Target: an RNA-binding protein from Alkalibacillus.

Target sequence: MNEDLVKNFWHKFVQENPQLADENTPYTSWAFGSNEEQARELLDLVKSGDKTATCSLYRMYEVEDAPLPTEGEFNVITDWSGNPEAVTRTTDLDIIPFLAVPEDFAEKEGEGDKSYEYWHDAHVEFFTEELKSINEEFEDDLPVVCEQFELLYKE

Starting nanobody, numbered sequentially along the chain: EVKLVESGGGLVQPGGSLRLSCAASGFRSRLLISGWYRQTPGKQRDLVADITLGGTTDYGDSVKGRFTISRDNTKNTVYLQMNSLKPEDTAVYYCARHGFGTRINNVYWGQGTQVTVSS

Computed backbone of the complex, before any changes:
């Protein structure tokens, strides 16, 4: 695995922000969405400050056997091709049923017109496709992992 | 635990063909969003092809009509058939697996396989 792009980006972030982290501080690197256009759109929303939250299905953490995020974790956000553009830090985490996600959280995701209805319909569609890939059906009481984060660095 | 190993690269003349394979070890569900990317030294990675959760394929503009992505979920393997190769296709080709949704730390990259197109 060649990770030079992300490591170089992290190095630059730390050199400019030694009060926040050092070379050995743990981070994860990932992209938003499920395709190149979604990843670009959502990353641009983060970089503009319009997106400060994200929501994912708890079920997919189980499928991937992946650790849940924790408050204080650093993230290097890339486009779909793995080119890094932002550093964020997770500030808040809740696991709640999808139907219980509050309107103010949906606004923080920054998508579309920032309305709950836009957010809801987009996520029902997105989650339905994810669950279909593992032969499961969407239900509105499924747990979701709701993260809030702060932007620390961008290029 | 997921490990991606690319194979099938090599030296080929212009107009030739290669088939790249990306084998995964781990559970097959982790290959549901799969893609091929390429990088030349000093450049960013570019999307070559990906295949979405619903099976829809997408291609970079410079490879449309020449390259085909496919997958075999029973073998946890993703393929890239490359036809009509040109010198500008020379690059290291990486396969990647994107996990479901955001925040799973789920973009896994292979180590890459070199493709060189030259006379």
């Amino acid at each position: 695995m060649n990770e030079d792009l992300v490591k170089n980006f992290w190095h630059k972030f730390v050199q400019e922000n030694p009060q926040l982290a050092d070379e050995n501080t743990p981070y994860t690197s990932w992209a938003f969405g499920s395709n190149e256009e979604q990843a670009r759109e959502l990353l641009d929303l983060v970089k503009s400050g319009d997106k400060t939250a994200t929501c994912s299905l708890y079920r997919m953490y189980e499928v991937e056997d992946a650790p849940l995020p924790t408050e204080g974790e650093f993230n290097v956000i890339t486009d779909w091709s793995g080119n890094p553009e932002a550093v964020t830090r997770t500030t808040d985490l809740d696991i709640i049923p999808f139907l219980a996600v509050p309107e103010d959280f949906a606004e923080k995701e920054g998508e579309g017109d920032k309305s709950y209805e836009y957010w809801h319909d987009a996520h029902v569609e997105f989650f339905t496709e994810e669950l279909k890939s593992i032969n499961e059906e969407f239900e509105d009481d499924l747990p979701v992992v709701c993260e809030q984060f702060e932007l620390l660095y961008k290029e | 635990e997921v490990k991606l190993v690319e194979s099938g690269g090599g030296l080929v003349q212009p107009g030739g063909s290669l088939r790249l394979s990306c084998a995964a070890s781990g559970f097959r569900s982790r290959l549901l969003i799969s893609g091929w990317y390429r990088q030349t030294p000093g450049k960013q990675r570019d999307l070559v092809a990906d295949i979405t959760l619903g099976g829809t394929t997408d291609y970079g503009d410079s490879v449309k009509g020449r390259f085909t992505i496919s997958r075999d979920n029973t073998k946890n393997t993703v393929y890239l058939q490359m036809n009509s190769l040109k010198p500008e296709d020379t690059a290291v080709y990486y396969c990647a697996r994107h996990g479901f949704g955001t925040r799973i730390n789920n973009v896994y990259w292979g180590q890459g396989t070199q493709v060189t197109v030259s006379s």

All structures here are computed, so every binding effect is a prediction rather than a measurement.

## Variant 1

Swapping in R30->N + H98->Y + F100->Y is predicted to make the nanobody a far weaker binder. In the starting design, CDR1 residue R30 forms a salt bridge with target E64. In CDR3, H98 rests against target W80, and F100 lies among target M60, V63, E64, E130, S133 and I134. The variant has no reliable modeled pose, and the loss cannot be assigned to one replacement.

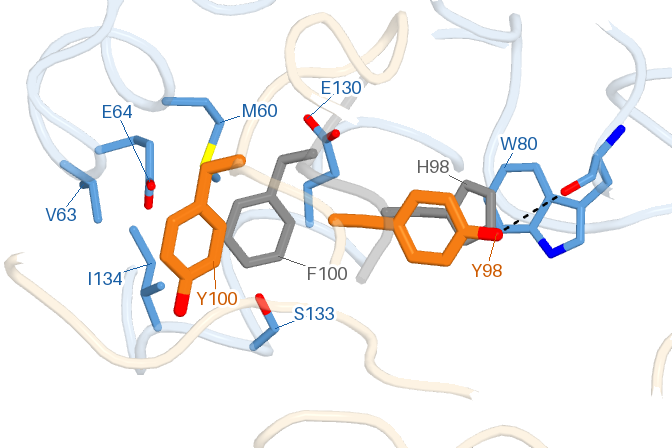
F100->Y and H98->Y near target M60, E64, W80 and E130, with old side chains gray, new ones orange and target residues blue. Each close-up shows one of several predicted models, with close polar atoms joined by dashes; the text follows the consensus of the predictions, so the two can differ.

## Variant 2

G101->N, predicted outcome: tighter than the running best. The CDR3 glycine's backbone hydrogen bond to target E130 gives way to light asparagine contacts with target S56, F126 and E130. The pose shifts: binder F100 gains packing against target S34, F126 and E129, while binder I33 and D50 lose contacts with target W80. The new seating of the phenyl ring may outweigh those losses. G101->N is carried forward.

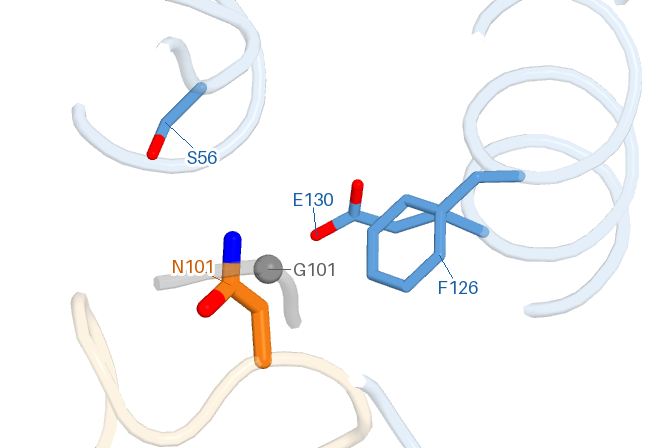
G101->N beside target S56, F126 and E130.

## Variant 3

Computed binding verdict for T102->N: much worse. The CDR3 threonine hydrogen-bonds to the backbone of target A31 and leans on target W80, whereas asparagine lies against target F32 and G33. Binder F100 also loses its packing with target S34 and F126. Threonine's hydroxyl and methyl groups seem to suit a spot that offers both a backbone partner and an aromatic ring.

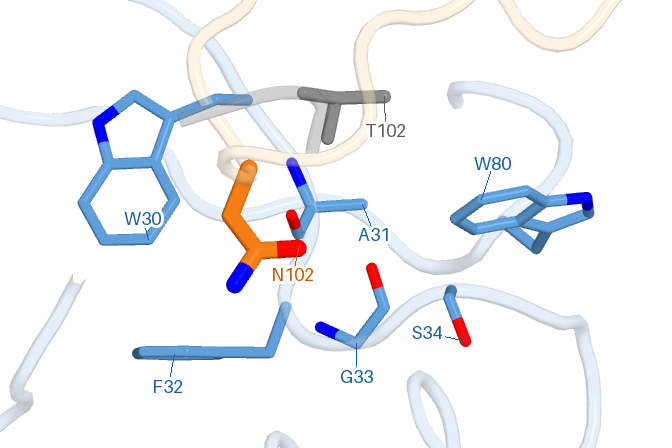
T102->N with target A31, F32, G33 and W80.

## Variant 4

Once L31->N + H98->L + I104->L is made, the modeled interaction is severely undermined. In the running best, binder L31 meets target S133, H98 meets target W80, and I104 fits against target S56, M60, Y61 and E64. Three packing residues change in polarity or shape together, and without a trustworthy pose their effects cannot be separated.

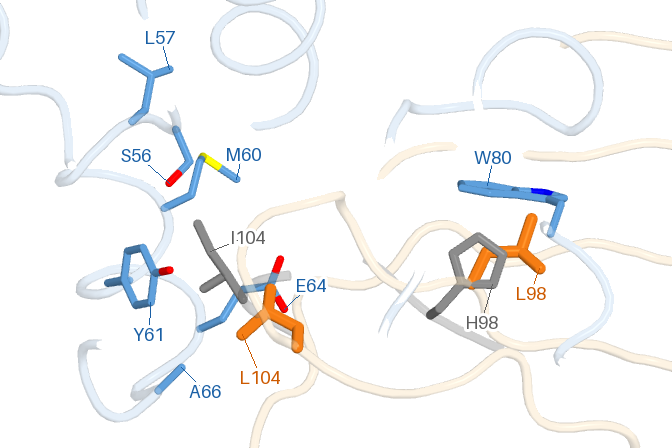
I104->L and H98->L with target M60, Y61, E64 and W80.

## Variant 5

Swapping in R30->N alone is expected to leave an about equally good binder. In the running best, this CDR1 arginine only grazes target I134, so there is apparently little to lose when asparagine makes no lasting contact. Binder R45 gains a hydrogen bond to target N2, with no clear benefit. The running best keeps R30.

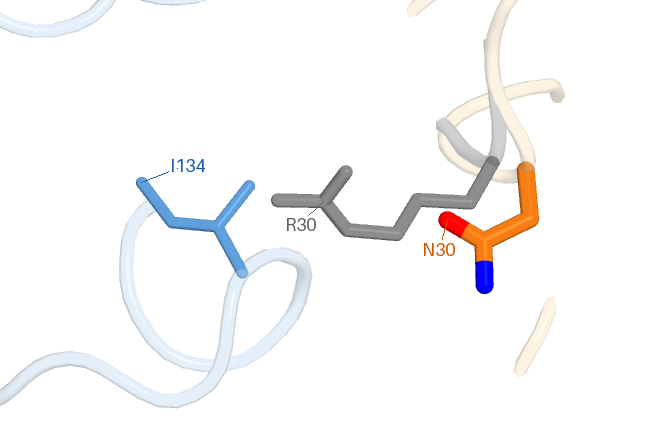
R30->N near target I134.

## Variant 6

R103->S, predicted outcome: on par with the running best. The CDR3 arginine lies against target W30 and P69 and forms a salt bridge with target E147. Serine gives up the charge pair, but still packs against target W30 and hydrogen-bonds to W30 and Y61. The pose shifts, restoring contacts of binder I33 and D50 with target W80 while F100 loses some packing. These exchanges appear to cancel, and R103 stays.

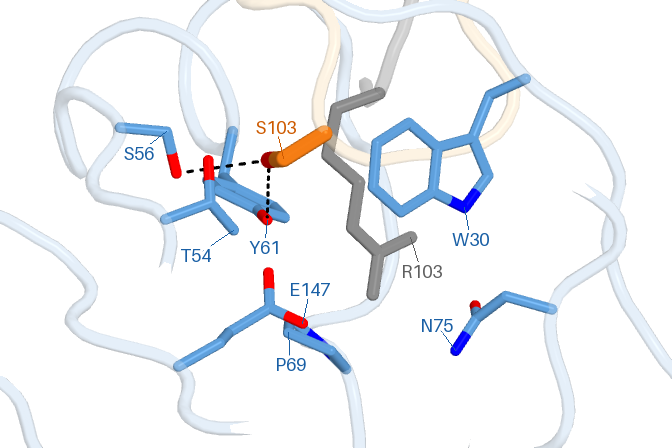
R103->S with target W30, Y61, P69 and E147.

## Variant 7

Computed binding verdict for N106->G: greatly improved. The CDR3 asparagine has no stable target contact, and glycine only brushes target S29 and W30. Next door, binder N105 trades a hydrogen bond to target E64 for packing on target A66. These small changes do not explain so large a gain; glycine may allow a backbone shape that seats the loop better. N106->G joins G101->N in the running best.

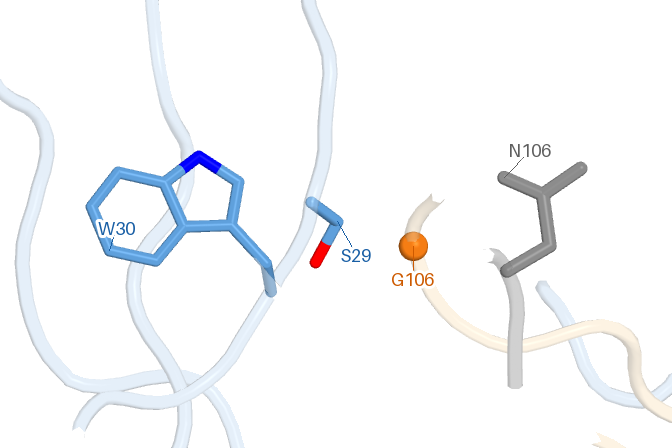
N106->G near target S29 and W30.

## Variant 8

Once S29->R + T102->V + I104->W is made, the predicted interaction is badly weakened. Beforehand, binder S29 and T102 hydrogen-bond to the target backbone at E64 and A31, respectively, and I104 sits against target M60, Y61 and E64. Valine lacks threonine's hydroxyl, and arginine and tryptophan add considerable bulk. Any of these could matter, but the variant cannot be placed with confidence.

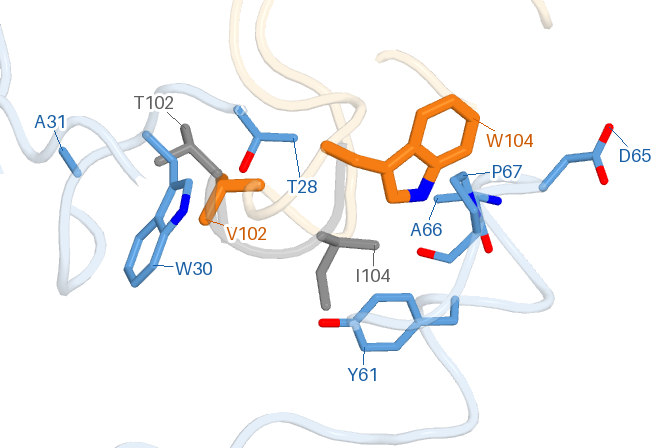
I104->W and T102->V laid onto the earlier design's pose, near target W30, A31, Y61 and A66.

## Variant 9

Swapping in L31->R + N101->I + R103->Y is predicted to give a far weaker binder. In the running best, binder L31 contacts target E64, N101 contacts target F126, and R103 pairs with target E147 while resting on W30 and P69. No dependable pose emerges. A rigid ring replacing the flexible arginine is one possible cause, though this variant does not isolate it.

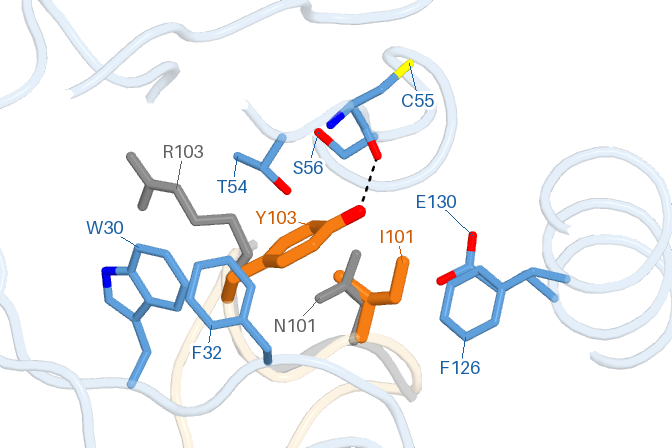
R103->Y and N101->I with target W30, S56, F126 and E130.

## Variant 10

H98->K + G99->N + G106->M, predicted outcome: much looser than the running best. Binder K98 keeps the packing on target W80 and adds a hydrogen bond to its backbone, while position 99 still only skims target E64. Binder M106 finds no steady partner, and neighboring N105 loses its packing on target E64 and A66. Losing the glycine favored in variant 7 is a plausible cause, although the other replacements may contribute.

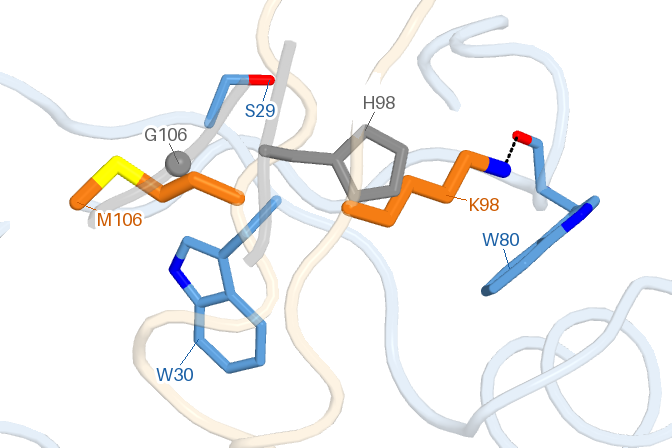
H98->K and G106->M with target S29, W30 and W80.

## Variant 11

Computed binding verdict for N105->G: much worse. This CDR3 asparagine hydrogen-bonds to the backbone of target E64 and packs against E64 and A66. Glycine retains only a faint touch on target A66. Binder I104 gains contact with target S56, which seems too little to make up for the missing side chain.

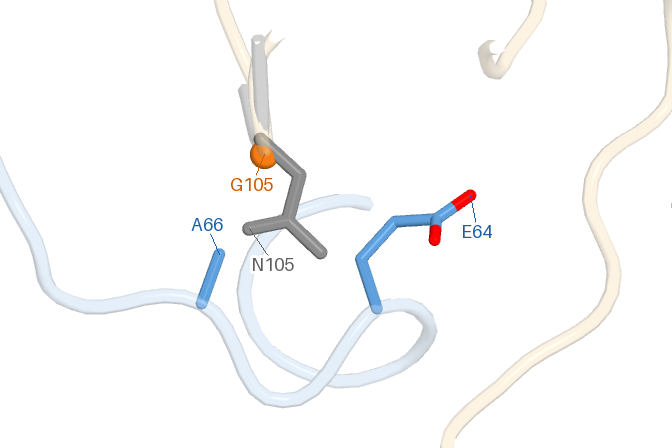
N105->G beside target E64 and A66.

## Variant 12

Once F100->R is made, the modeled interaction is weakened. The phenylalanine packs against target S34 and the helical residues F126, E129 and E130. Arginine loses F126 and forms no salt bridge with either glutamate, while binder L47 loses contact with target E36. Despite its acidic residues, this patch appears to reward aromatic packing more than positive charge.

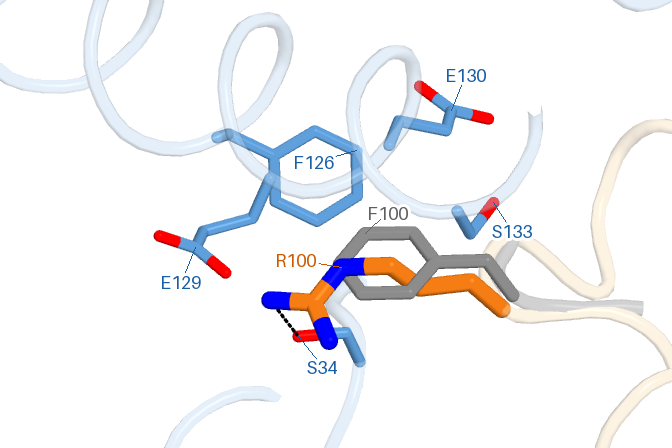
F100->R with target S34, F126, E129 and E130.

## Variant 13

Swapping in G99->K is expected to leave a weaker binder. Glycine hardly reaches target E64, whereas lysine packs against it and forms a salt bridge. Binder R28 and N105 also gain hydrogen bonds to that residue, though N105 loses target A66. The contacts do not account for the decline, which may reflect the cost of losing a flexible glycine within CDR3.

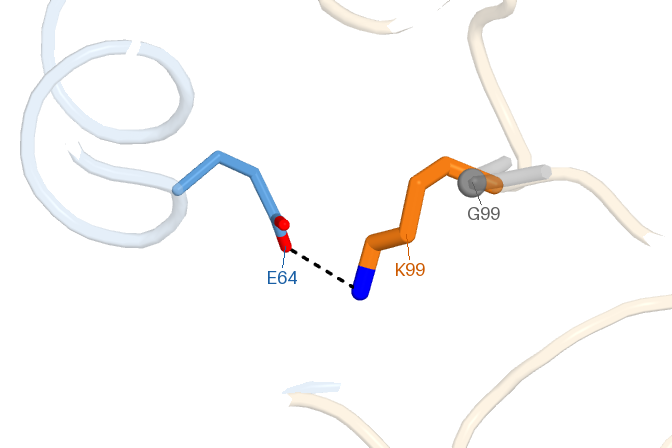
G99->K next to target E64.

## Variant 14

S34->M + I104->V + N105->G, predicted outcome: tighter than the running best. Binder position 34, in CDR1, has no persistent target contact before or after. The smaller V104 still meets target M60, Y61 and E64, while G105 gives up asparagine's hydrogen bond and packing. Elsewhere in CDR1, S29 gains a hydrogen bond to target E64, R30 gains one to the backbone of target S133, and I33 packs on target W80.

Because N105->G alone is strongly unfavorable, one or both of its companions apparently compensate or change its effect, perhaps by altering how the loops settle. All three are carried forward.

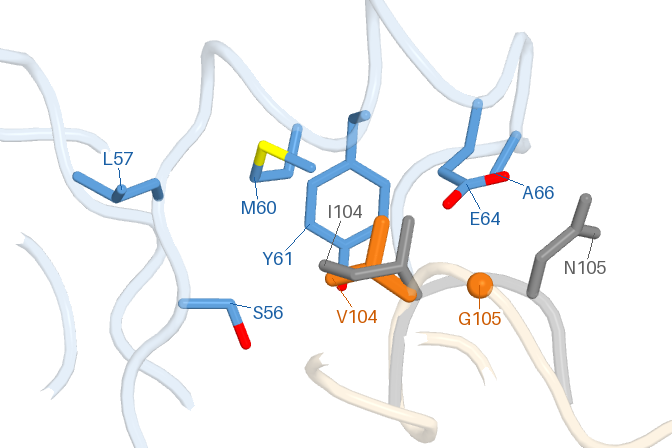
I104->V and N105->G with target M60, Y61, E64 and A66.

## Variant 15

Computed binding verdict for V104->L: much worse. Leucine touches the same target residues, M60, Y61 and E64, and the only loss is framework Q39 against target L5, so the contacts explain little. Valine and isoleucine both branch at the beta carbon, whereas leucine branches farther out. This suggests that shape matters here beyond hydrophobicity.

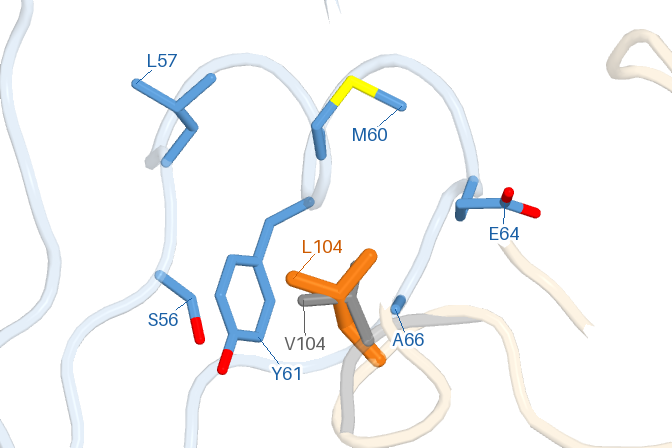
V104->L against target M60, Y61 and E64.

## Variant 16

Once I33->D + G99->I + R103->I is made, the predicted interaction is severely undermined. In the running best, binder I33 packs on target W80, G99 lightly touches it, and R103 forms salt bridges with target E73 and E147. The variant yields no reliable pose. A charge beside the tryptophan, a stiffer loop and the missing salt bridges are all possible contributors.

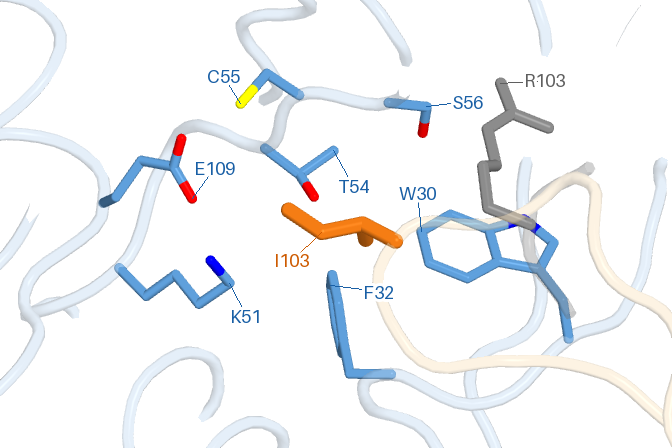
R103->I laid onto the earlier design's pose, near target W30, F32, T54 and S56.

## Variant 17

Swapping in R30->K is predicted to leave binding about the same. Lysine keeps the positive charge and the hydrogen bond to the backbone of target S133, which plausibly explains the tie. Binder Q39 loses target L5 here too, so that loss alone is unlikely to explain variant 15. The running best is unchanged.

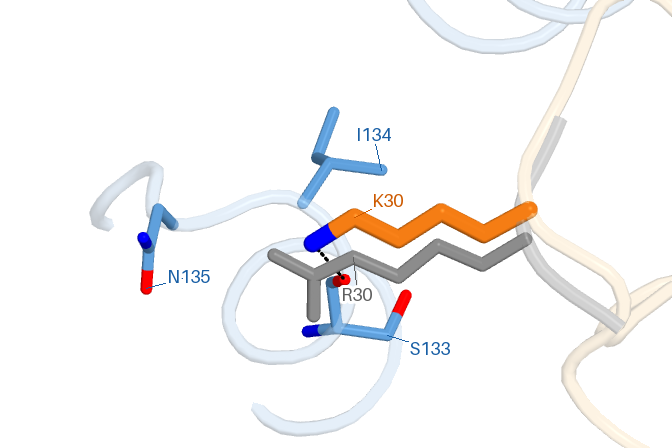
R30->K with target S133, I134 and N135.

## Variant 18

R103->Y, predicted outcome: far looser than the running best. Arginine lies along target W30 and P69 and pairs with target E73 and E147; with tyrosine, no credible pose is found. Since serine is tolerated in an earlier background, lost charge is probably not the whole reason. The rigid ring may be unable to fit where a slender or small side chain can.

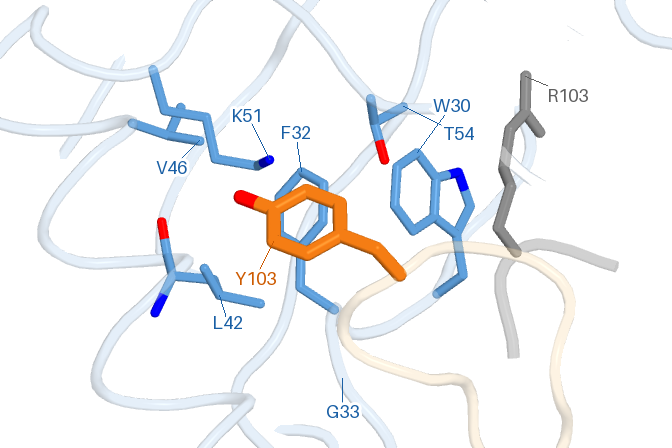
R103->Y laid onto the earlier design's pose, near target W30, F32, G33 and T54.

## Final design and target preferences

The best design is variant 14, which carries S34->M + G101->N + I104->V + N105->G + N106->G. It is predicted to bind far better than the start, and its interface is modeled with confidence.

Final sequence: EVKLVESGGGLVQPGGSLRLSCAASGFRSRLLIMGWYRQTPGKQRDLVADITLGGTTDYGDSVKGRFTISRDNTKNTVYLQMNSLKPEDTAVYYCARHGFNTRVGGVYWGQGTQVTVSS

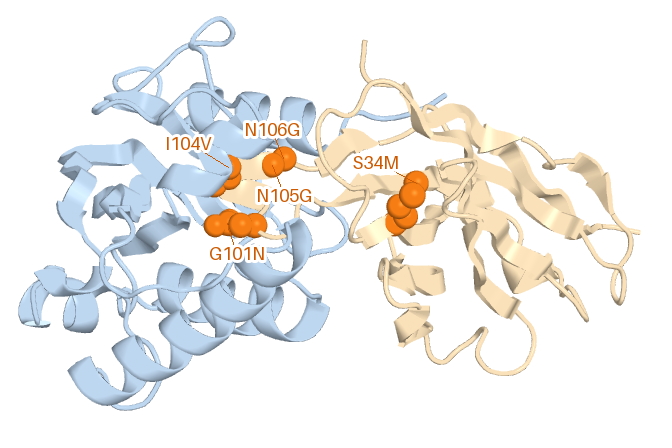
The whole final complex, with the target pale blue, the binder pale orange and side chains that differ from the start as orange spheres.

The predictions favor an interface led by CDR3. Binder position 100 does better with phenylalanine than arginine against target F126, E129 and E130. Asparagine suits 101, where it ends up hydrogen-bonded to target S56, and threonine suits 102, between target A31 and W80. Arginine at 103 combines packing on target W30 with salt bridges to E73 and E147, although serine ties in a shifted pose. Position 104 favors a beta-branched hydrophobic residue, valine or isoleucine, against target M60 and Y61.

Around this core, binder I33, Y37 and H98 gather on target W80, and binder R28 and R97 pair with target D65 and E64, though none of these is tested alone. Binder position 30 tolerates asparagine or lysine. Glycine is favored at 99 and 106, probably for loop shape, but at 105 only alongside M34 and V104.

The predictions argue against asparagine at 102, tyrosine at 103 and leucine at 104, and against placing positive charge at 99 or 100 simply because target glutamates lie nearby.